Interviewer: The target is dynein light chain Tctex-type 1 from Eucestoda, with this sequence: MDEGEGQEQAAAFSSIEAAAVLKDTVALCLGKHEFCPCKIEQWTSGIIDQCLIQLAKLNRPFKYIVTCVIMQKNGTSLHTASSCYWDTNTDGSCTVKWENKTMYCIVTCFGLSI

The starting design is a 63-residue minibinder: QKYEIEMDPDEAFEILNELTQQAIREVREEKRNGKRERRRYEVEMRIRKNGNGQYATIRIAVL

Here is the predicted structure of the unmutated complex.
Amino acid sequence: MDEGEGQEQAAAFSSIEAAAVLKDTVALCLGKHEFCPCKIEQWTSGIIDQCLIQLAKLNRPFKYIVTCVIMQKNGTSLHTASSCYWDTNTDGSCTVKWENKTMYCIVTCFGLSI
Amino acid sequence: QKYEIEMDPDEAFEILNELTQQAIREVREEKRNGKRERRRYEVEMRIRKNGNGQYATIRIAVL
């Protein structure tokens, strides 16, 4: 009696499932770390790779586009990140905003039906 | 494609949006034209604020 059974799996993007993947991945990759410029490349690459691996395990017929931005906290506003990301023509999207004491991480997933 | 450029965070998010929309168009063109799915491609962009420690790296991957 799972929620996904009554829907055509090929046509449905689940922002709930995607958000869980993104949130868990970021927390695992960044949860204990402080902002470090020398590590940003490693962290963003690892987050994206793990997101794509875990999204593929959902067995949905989507091609996924994942973006990842890490920014140091120093009083800079992040409001533009939430309003500039999506295209209304996408089949579905999900954005996770994560933060700790020293940095923000914004991960967006776009699911495109294939 | 990989880029490393210095810019304000607001400019970086505008570019991220443009690159993301371009990637979406490319994926839809592949589907519309009947092309086989391409291998994952990545667009990596590193953002540094000159004279400040604020950094961001943007990567786009399609799988």

What does the site look like?

Designer: It centres on the target's strand from Lys63 to Gln72, with Phe110 and Leu112 on another strand. Around these lie a helix carrying Glu41, Thr44 and Asp49, and a loop including Trp86 and Thr88. Every structure and binding effect here is computed, and none is measured. The starting design is our first template, meaning the best design so far. It has no reliable placement on the target, so its residues have no contacts we can trust.

Interviewer: The first mutant changes phenylalanine 13 to tyrosine and valine 27 to methionine, both in the binder's helix. Is that bad news for binding?

Designer: Yes, it is predicted to be bad news. One mutation adds a hydroxyl and the other a longer side chain, but the mutant has no dependable pose to show which matters.

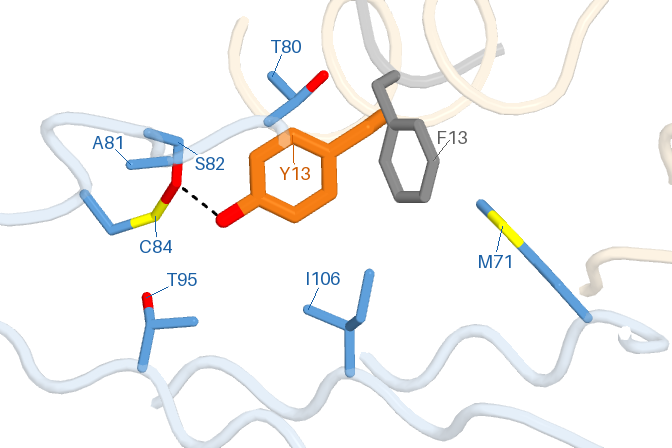
Phenylalanine 13 to tyrosine near the target's Met71, Thr80 and Cys84, with the old side chain gray, the new one orange and target residues blue. Throughout, dashed lines are the polar contacts of just the one model drawn; the description keeps to bonds found in a majority of the models.

Interviewer: With arginine 28 to leucine in the helix, arginine 38 to leucine in a loop and arginine 46 to lysine in the second strand, how does the binder compare?

Designer: It is predicted to bind worse than the template. Two positive charges give way to hydrocarbon, though the placement is too uncertain to blame that.

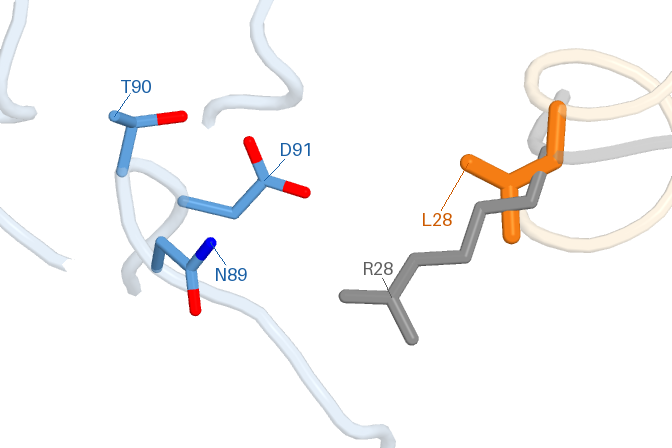
Arginine 28 to leucine near the target's Asn89, Thr90 and Asp91.

Interviewer: Does aspartate 10 to glutamate, in the helix, disrupt association?

Designer: No, predicted association is about the same. The side chain lengthens and keeps its charge, and the binder remains unplaced. The template stays.

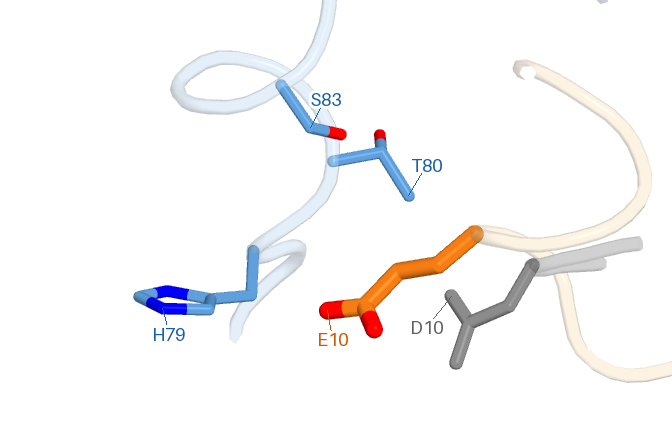
Aspartate 10 to glutamate near the target's His79, Thr80 and Ser83.

Interviewer: Take isoleucine 24 to phenylalanine in the helix, glutamate 37 to aspartate in a loop and arginine 46 to leucine. Do they loosen the binder's hold?

Designer: Yes, the modelled hold is reduced. Added bulk, a shorter acid and a lost charge arrive together, with no trustworthy contacts to separate them.

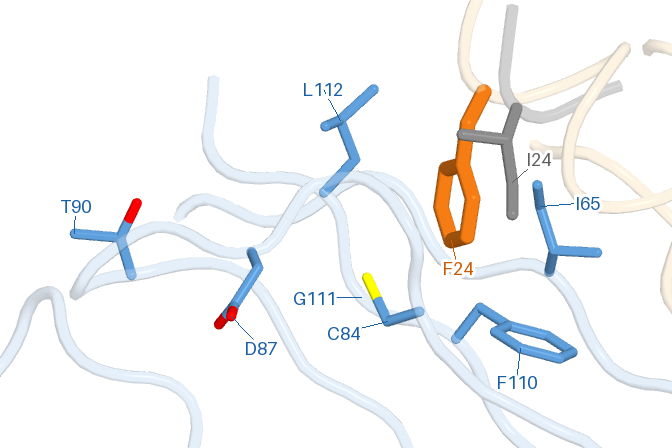
Isoleucine 24 to phenylalanine near the target's Ile65, Phe110 and Leu112.

Interviewer: Verdict on glutamate 14 to arginine and isoleucine 24 to leucine in the helix, plus isoleucine 60 to threonine in the third strand?

Designer: Detrimental, by prediction. The mutant reverses a charge and makes a strand position more polar, but its pose is unresolved and so is the cause.

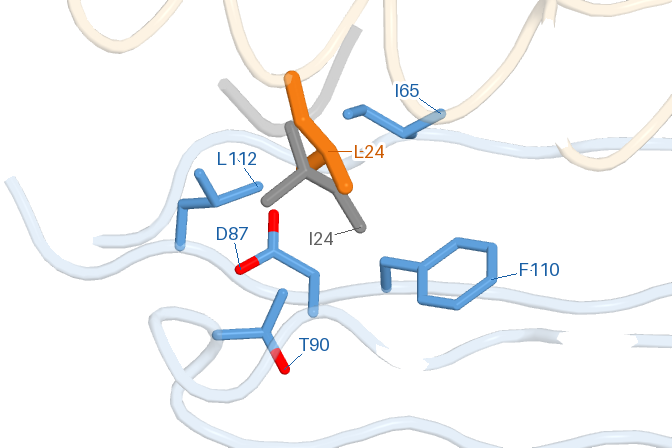
Isoleucine 24 to leucine near the target's Ile65, Phe110 and Leu112.

Interviewer: Are phenylalanine 13 to leucine and leucine 16 to valine, both helical, bad news?

Designer: Yes, the prediction is worse. Both side chains shrink, which might reduce hydrophobic packing, though there is no reliable interface to confirm it.

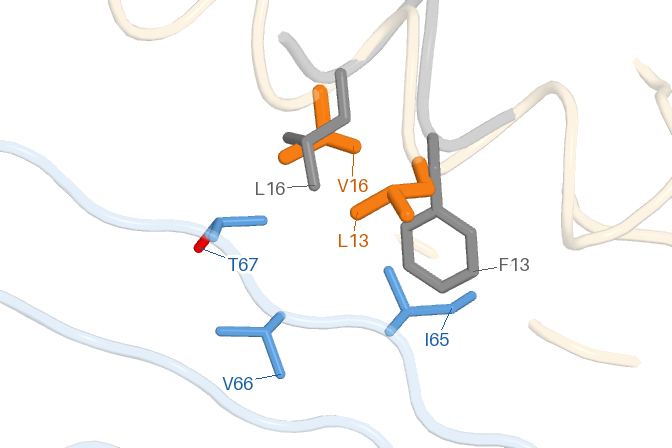
Phenylalanine 13 to leucine and leucine 16 to valine near the target's Ile65, Val66 and Thr67, with the old binder laid onto the new pose.

Interviewer: How does isoleucine 24 to leucine compare on its own?

Designer: It is expected to bind worse than the template. The two residues are isomers, so the position may be sensitive to shape. That would fit the phenylalanine mutant too, although the binder still has no settled position.

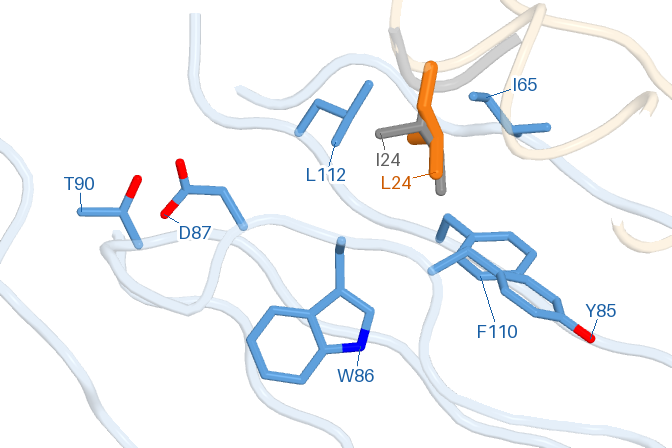
Isoleucine 24 to leucine near the target's Ile65, Trp86 and Phe110.

Interviewer: Do arginine 28 to lysine and glutamate 37 to arginine disrupt association?

Designer: No, computed association is essentially unaffected, despite the charge reversal in the loop. The placement stays uncertain, and neither mutation is kept.

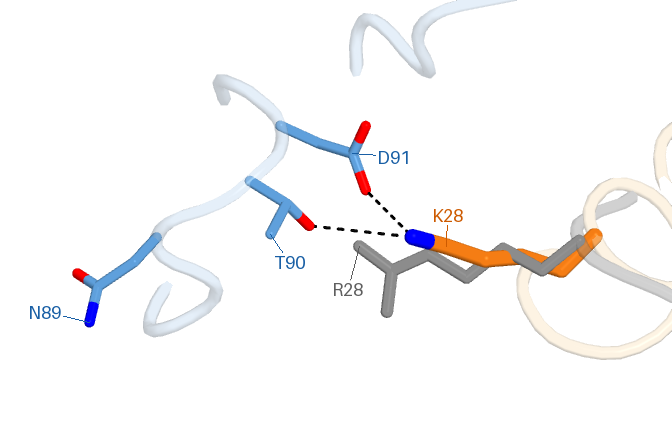
Arginine 28 to lysine near the target's Asn89, Thr90 and Asp91.

Interviewer: Does the hold weaken with leucine 16 to methionine and valine 27 to asparagine in the helix, and alanine 61 to methionine in the third strand?

Designer: Yes, it is predicted to weaken. Asparagine is polar and generally a poor helix former, but no credible pose singles it out.

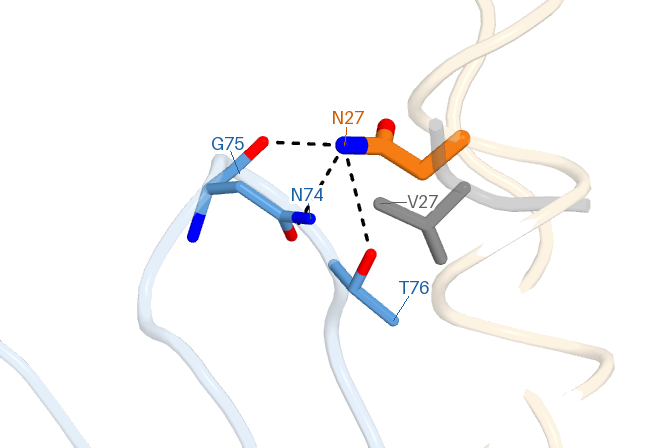
Valine 27 to asparagine near the target's Asn74, Gly75 and Thr76, with the old binder laid onto the new pose.

Interviewer: Verdict on threonine 20 to aspartate in the helix, with glutamine 54 to tyrosine in a loop?

Designer: Detrimental in the prediction. An acid would be costly to bury, but this mutant is also unplaced, so that is only a possibility.

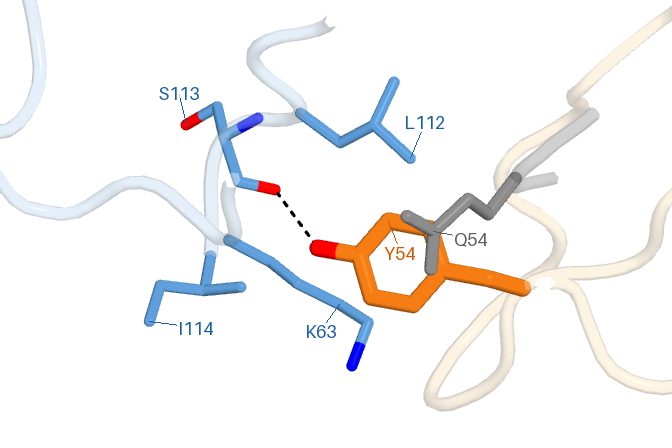
Glutamine 54 to tyrosine near the target's Lys63, Leu112 and Ile114, with the old binder laid onto the new pose.

Interviewer: Are isoleucine 24 to proline and lysine 31 to arginine, both in the helix, bad news?

Designer: Yes, predicted binding is worse, again without a dependable pose. Proline lacks the backbone hydrogen a helix needs, which could add to the apparent cost of replacing this isoleucine.

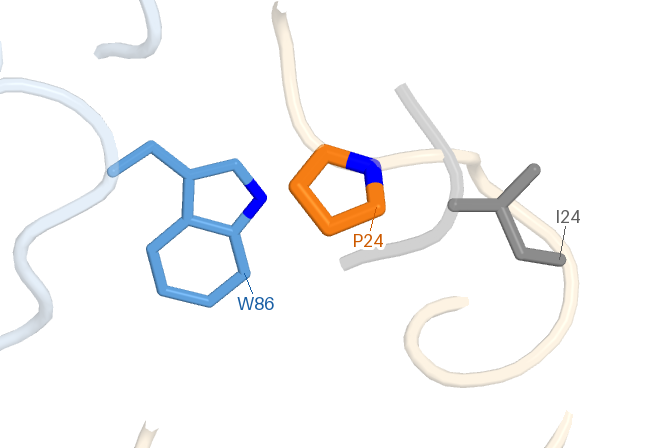
Isoleucine 24 to proline near the target's Trp86, with the old binder laid onto the new pose.

Interviewer: How does the binder compare after valine 27 to isoleucine, arginine 28 to lysine and glutamate 37 to arginine?

Designer: It is predicted to bind comparably. The last two were neutral as a pair, so isoleucine seems tolerated, as far as an unplaced binder can show. The starting design remains the template.

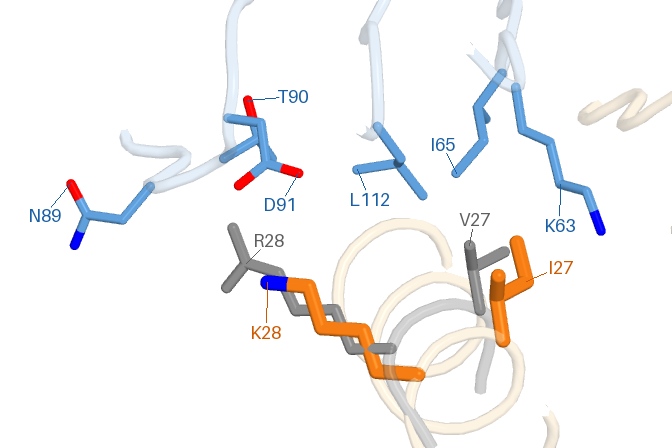
Valine 27 to isoleucine and arginine 28 to lysine near the target's Lys63, Asn89 and Leu112.

Interviewer: Now threonine 20 to valine in the helix and leucine 63 to glutamine at the end of the third strand, neither with known contacts. Do they disrupt association?

Designer: No, association is predicted to improve, and the binder takes a well-defined position. Its Val20 rests against the target's Phe110. Its Gln63 lies on the target's Leu52 and pairs backbone to backbone with the target's Tyr64. Swapping threonine's hydroxyl for a methyl plausibly suits an aromatic neighbour, where the earlier aspartate would be ill at ease. Neither mutation appears alone, so they share the credit, and both enter the template.

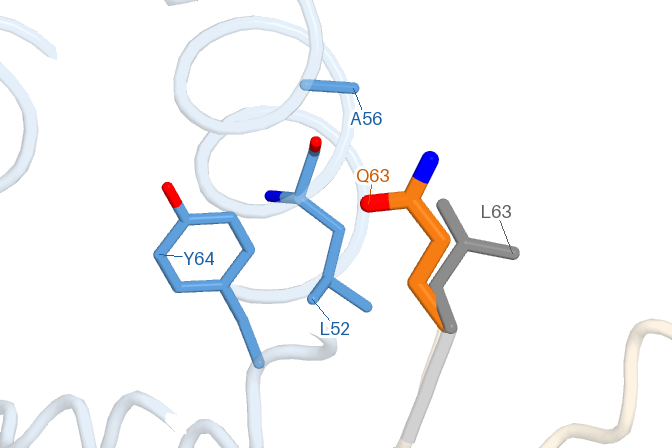
Leucine 63 to glutamine near the target's Leu52, Ala56 and Tyr64.

Interviewer: Next come asparagine 17 to glycine in the helix, arginine 36 to leucine in a loop and tyrosine 41 to arginine in the second strand. The asparagine sits against the target's Trp86, and the others make no steady contact. Is the hold reduced?

Designer: No, the modelled hold becomes firmer. The binder's Gly17 only grazes the tryptophan and its Arg41 stays unengaged, but its Leu36 meets the target's Lys63 and Ile114. Hydrogen bonds also appear from the binder's Glu37 backbone to the target's Lys63, and from the binder's Arg59 to the target's Thr44. Leucine probably suits that patch better than a positive charge beside lysine, though its share is unknown. All three carry forward.

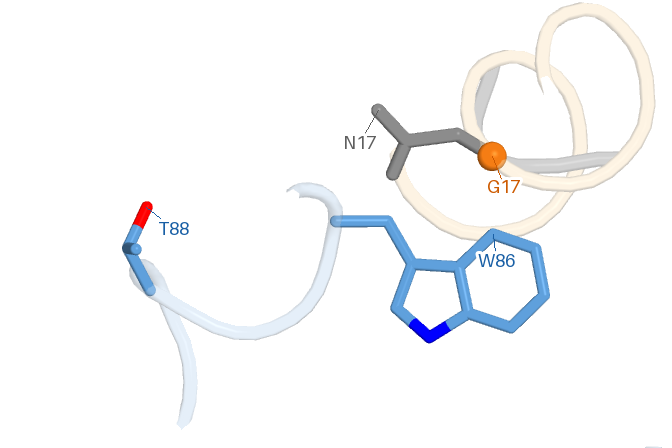
Asparagine 17 to glycine near the target's Trp86 and Thr88.

Interviewer: The binder's helical Pro9 touches the target's Met71. Verdict on proline 9 to leucine?

Designer: Neutral, as predicted binding goes. Leucine touches the same methionine, so either nonpolar side chain seems to serve. The template keeps proline.

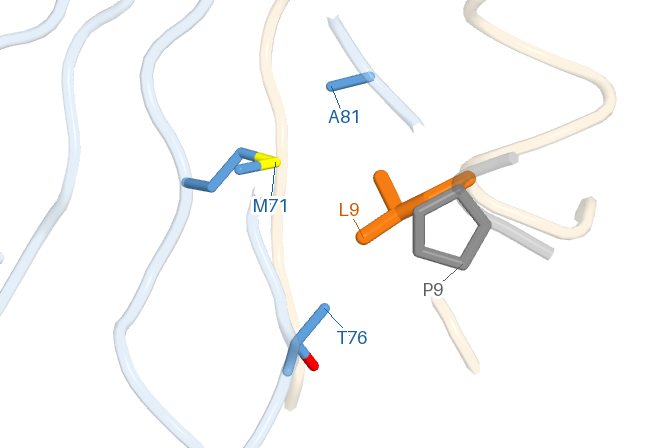
Proline 9 to leucine near the target's Met71, Thr76 and Ala81.

Interviewer: The binder's Asp10 just brushes the target's Thr80 and Ala81. Is aspartate 10 to tyrosine bad news?

Designer: No, it is predicted to be neither good nor bad. The ring settles on the target's Thr80, while the binder's Arg59 loses its hydrogen bond to the target's Thr44. These may offset each other, or the position may matter little, as glutamate also suggests. Aspartate stays.

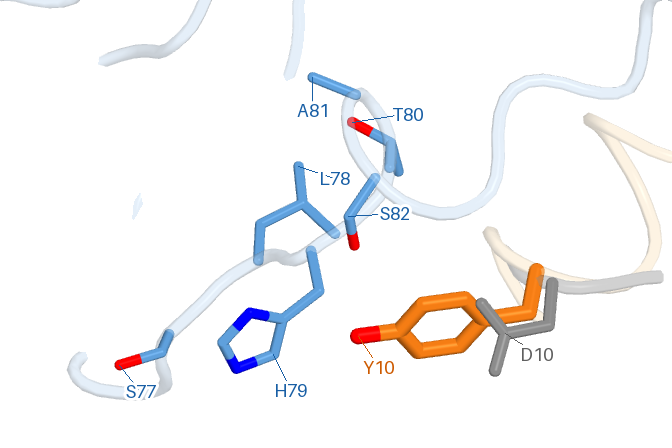
Aspartate 10 to tyrosine near the target's Leu78, Thr80 and Ala81.

Interviewer: The binder's Met7, in the first strand, has no lasting target contact. How does methionine 7 to alanine compare?

Designer: It is predicted to bind far better and becomes the template. The alanine makes no steady contact either. Elsewhere, the binder's Ala23 meets the target's Ile65, and its Gln54 meets the target's Ile40. Less favorably, the binder's Arg41 approaches the like-charged Lys63 of the target, and its Gln63 loses a backbone hydrogen bond to that lysine. These shifts don't clearly explain so large a gain. Perhaps the smaller side chain lets the binder's own fold settle differently.

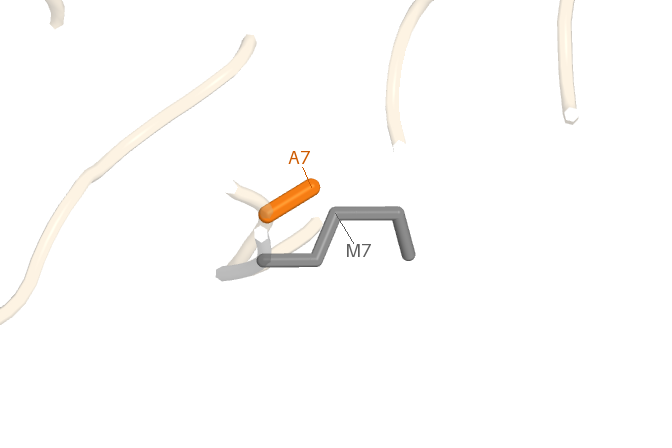
Methionine 7 to alanine, with no target residue close enough to be drawn.

Interviewer: Consider isoleucine 24 to methionine, arginine 40 to lysine and threonine 57 to alanine. The helical isoleucine contacts the target's Thr88, Thr90 and Leu112. The loop arginine forms a salt bridge with the target's Asp49 and touches its Leu52. The threonine, in the third strand, covers the target's Ile40 and Thr44 and pairs with the backbone of its Ile70. Is association disrupted?

Designer: Yes, the prediction is far worse. Lysine keeps the arginine's contacts. Methionine leaves the target's Thr90 and reaches its Ile65 and Phe110, while alanine keeps the backbone pairing but loses the target's Thr44. The binder's Ala23 and Gln54 lose their new contacts, although its Tyr55 gains the target's Phe35 and its Val62 the target's Lys63. Poorer fit at 24 would agree with every other replacement there, but the trimmed threonine could matter as much. The template stands.

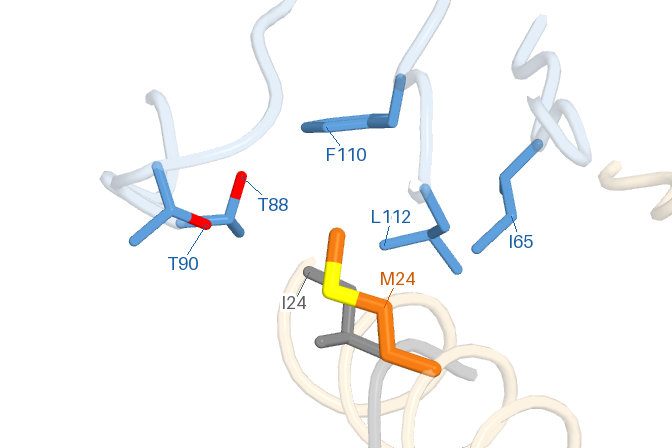
Isoleucine 24 to methionine near the target's Ile65, Thr88, Phe110 and Leu112.

Interviewer: Take valine 27 to alanine, arginine 59 to glutamate and glutamine 63 to arginine. The valine touches the target's Lys63 and Leu112. The arginine, in the third strand, lies along the target's helix, hydrogen bonding to Thr44 and the Glu41 backbone, and pairs with the target's Cys68. The glutamine contacts the target's Leu52 and Tyr64. Is the hold reduced?

Designer: Yes, the predicted hold is far weaker, and the binder no longer has a reliable position. Glutamate cannot donate arginine's side-chain hydrogen bonds and would face an acidic helix, while alanine offers less packing than valine. Either could contribute, as could the new arginine. None is kept.

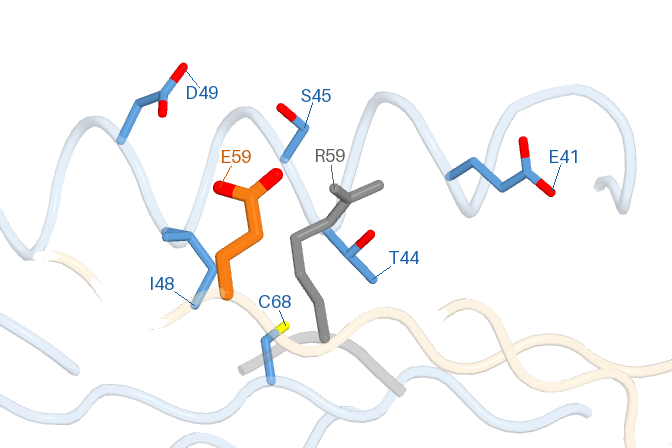
Arginine 59 to glutamate near the target's Glu41, Thr44 and Asp49, with the mutant laid onto the earlier design's pose.

Interviewer: Which design is best overall?

Designer: The template carrying methionine 7 to alanine, asparagine 17 to glycine, threonine 20 to valine, arginine 36 to leucine, tyrosine 41 to arginine and leucine 63 to glutamine. It is predicted to bind far better than the start, with a confidently modelled interface: QKYEIEADPDEAFEILGELVQQAIREVREEKRNGKLERRRREVEMRIRKNGNGQYATIRIAVQ

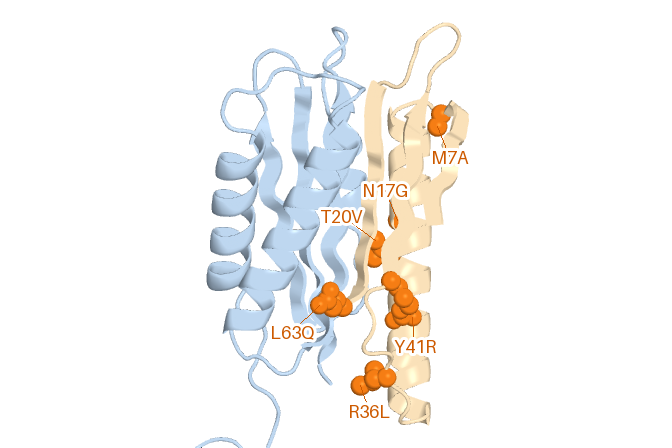
The final complex, with the target pale blue, the binder pale orange and side chains that differ from the start as orange spheres.

Interviewer: What does this target want from a binder?

Designer: The predictions favor a strand paired with the target's own. Binder positions 55, 57, 59, 61 and 63 make backbone hydrogen bonds along the target's stretch from Gln72 to Tyr64. Beside it, they favor a hydrophobic helix face, with the binder's Phe13 on the target's Val69 and Met71, Leu16 on Thr67, Val20 on Phe110, and Ile24 and Val27 on Leu112. The binder's Leu36 covers the target's Ile114.

Against the target's acidic helix, the favored design uses arginines. The binder's Arg40 and Arg46 form salt bridges with the target's Asp49 and Glu41, and its Arg59 supplies hydrogen bonds. Away from the interface, a small residue at binder position 7 is strongly favored over methionine, while positions 9 and 10 appear tolerant.

The predictions argue against replacing the binder's Ile24, even with leucine. More tentatively, since those mutations come in groups, they disfavor an acid at 20 or 59 and smaller side chains at 13, 16, 27 or 57.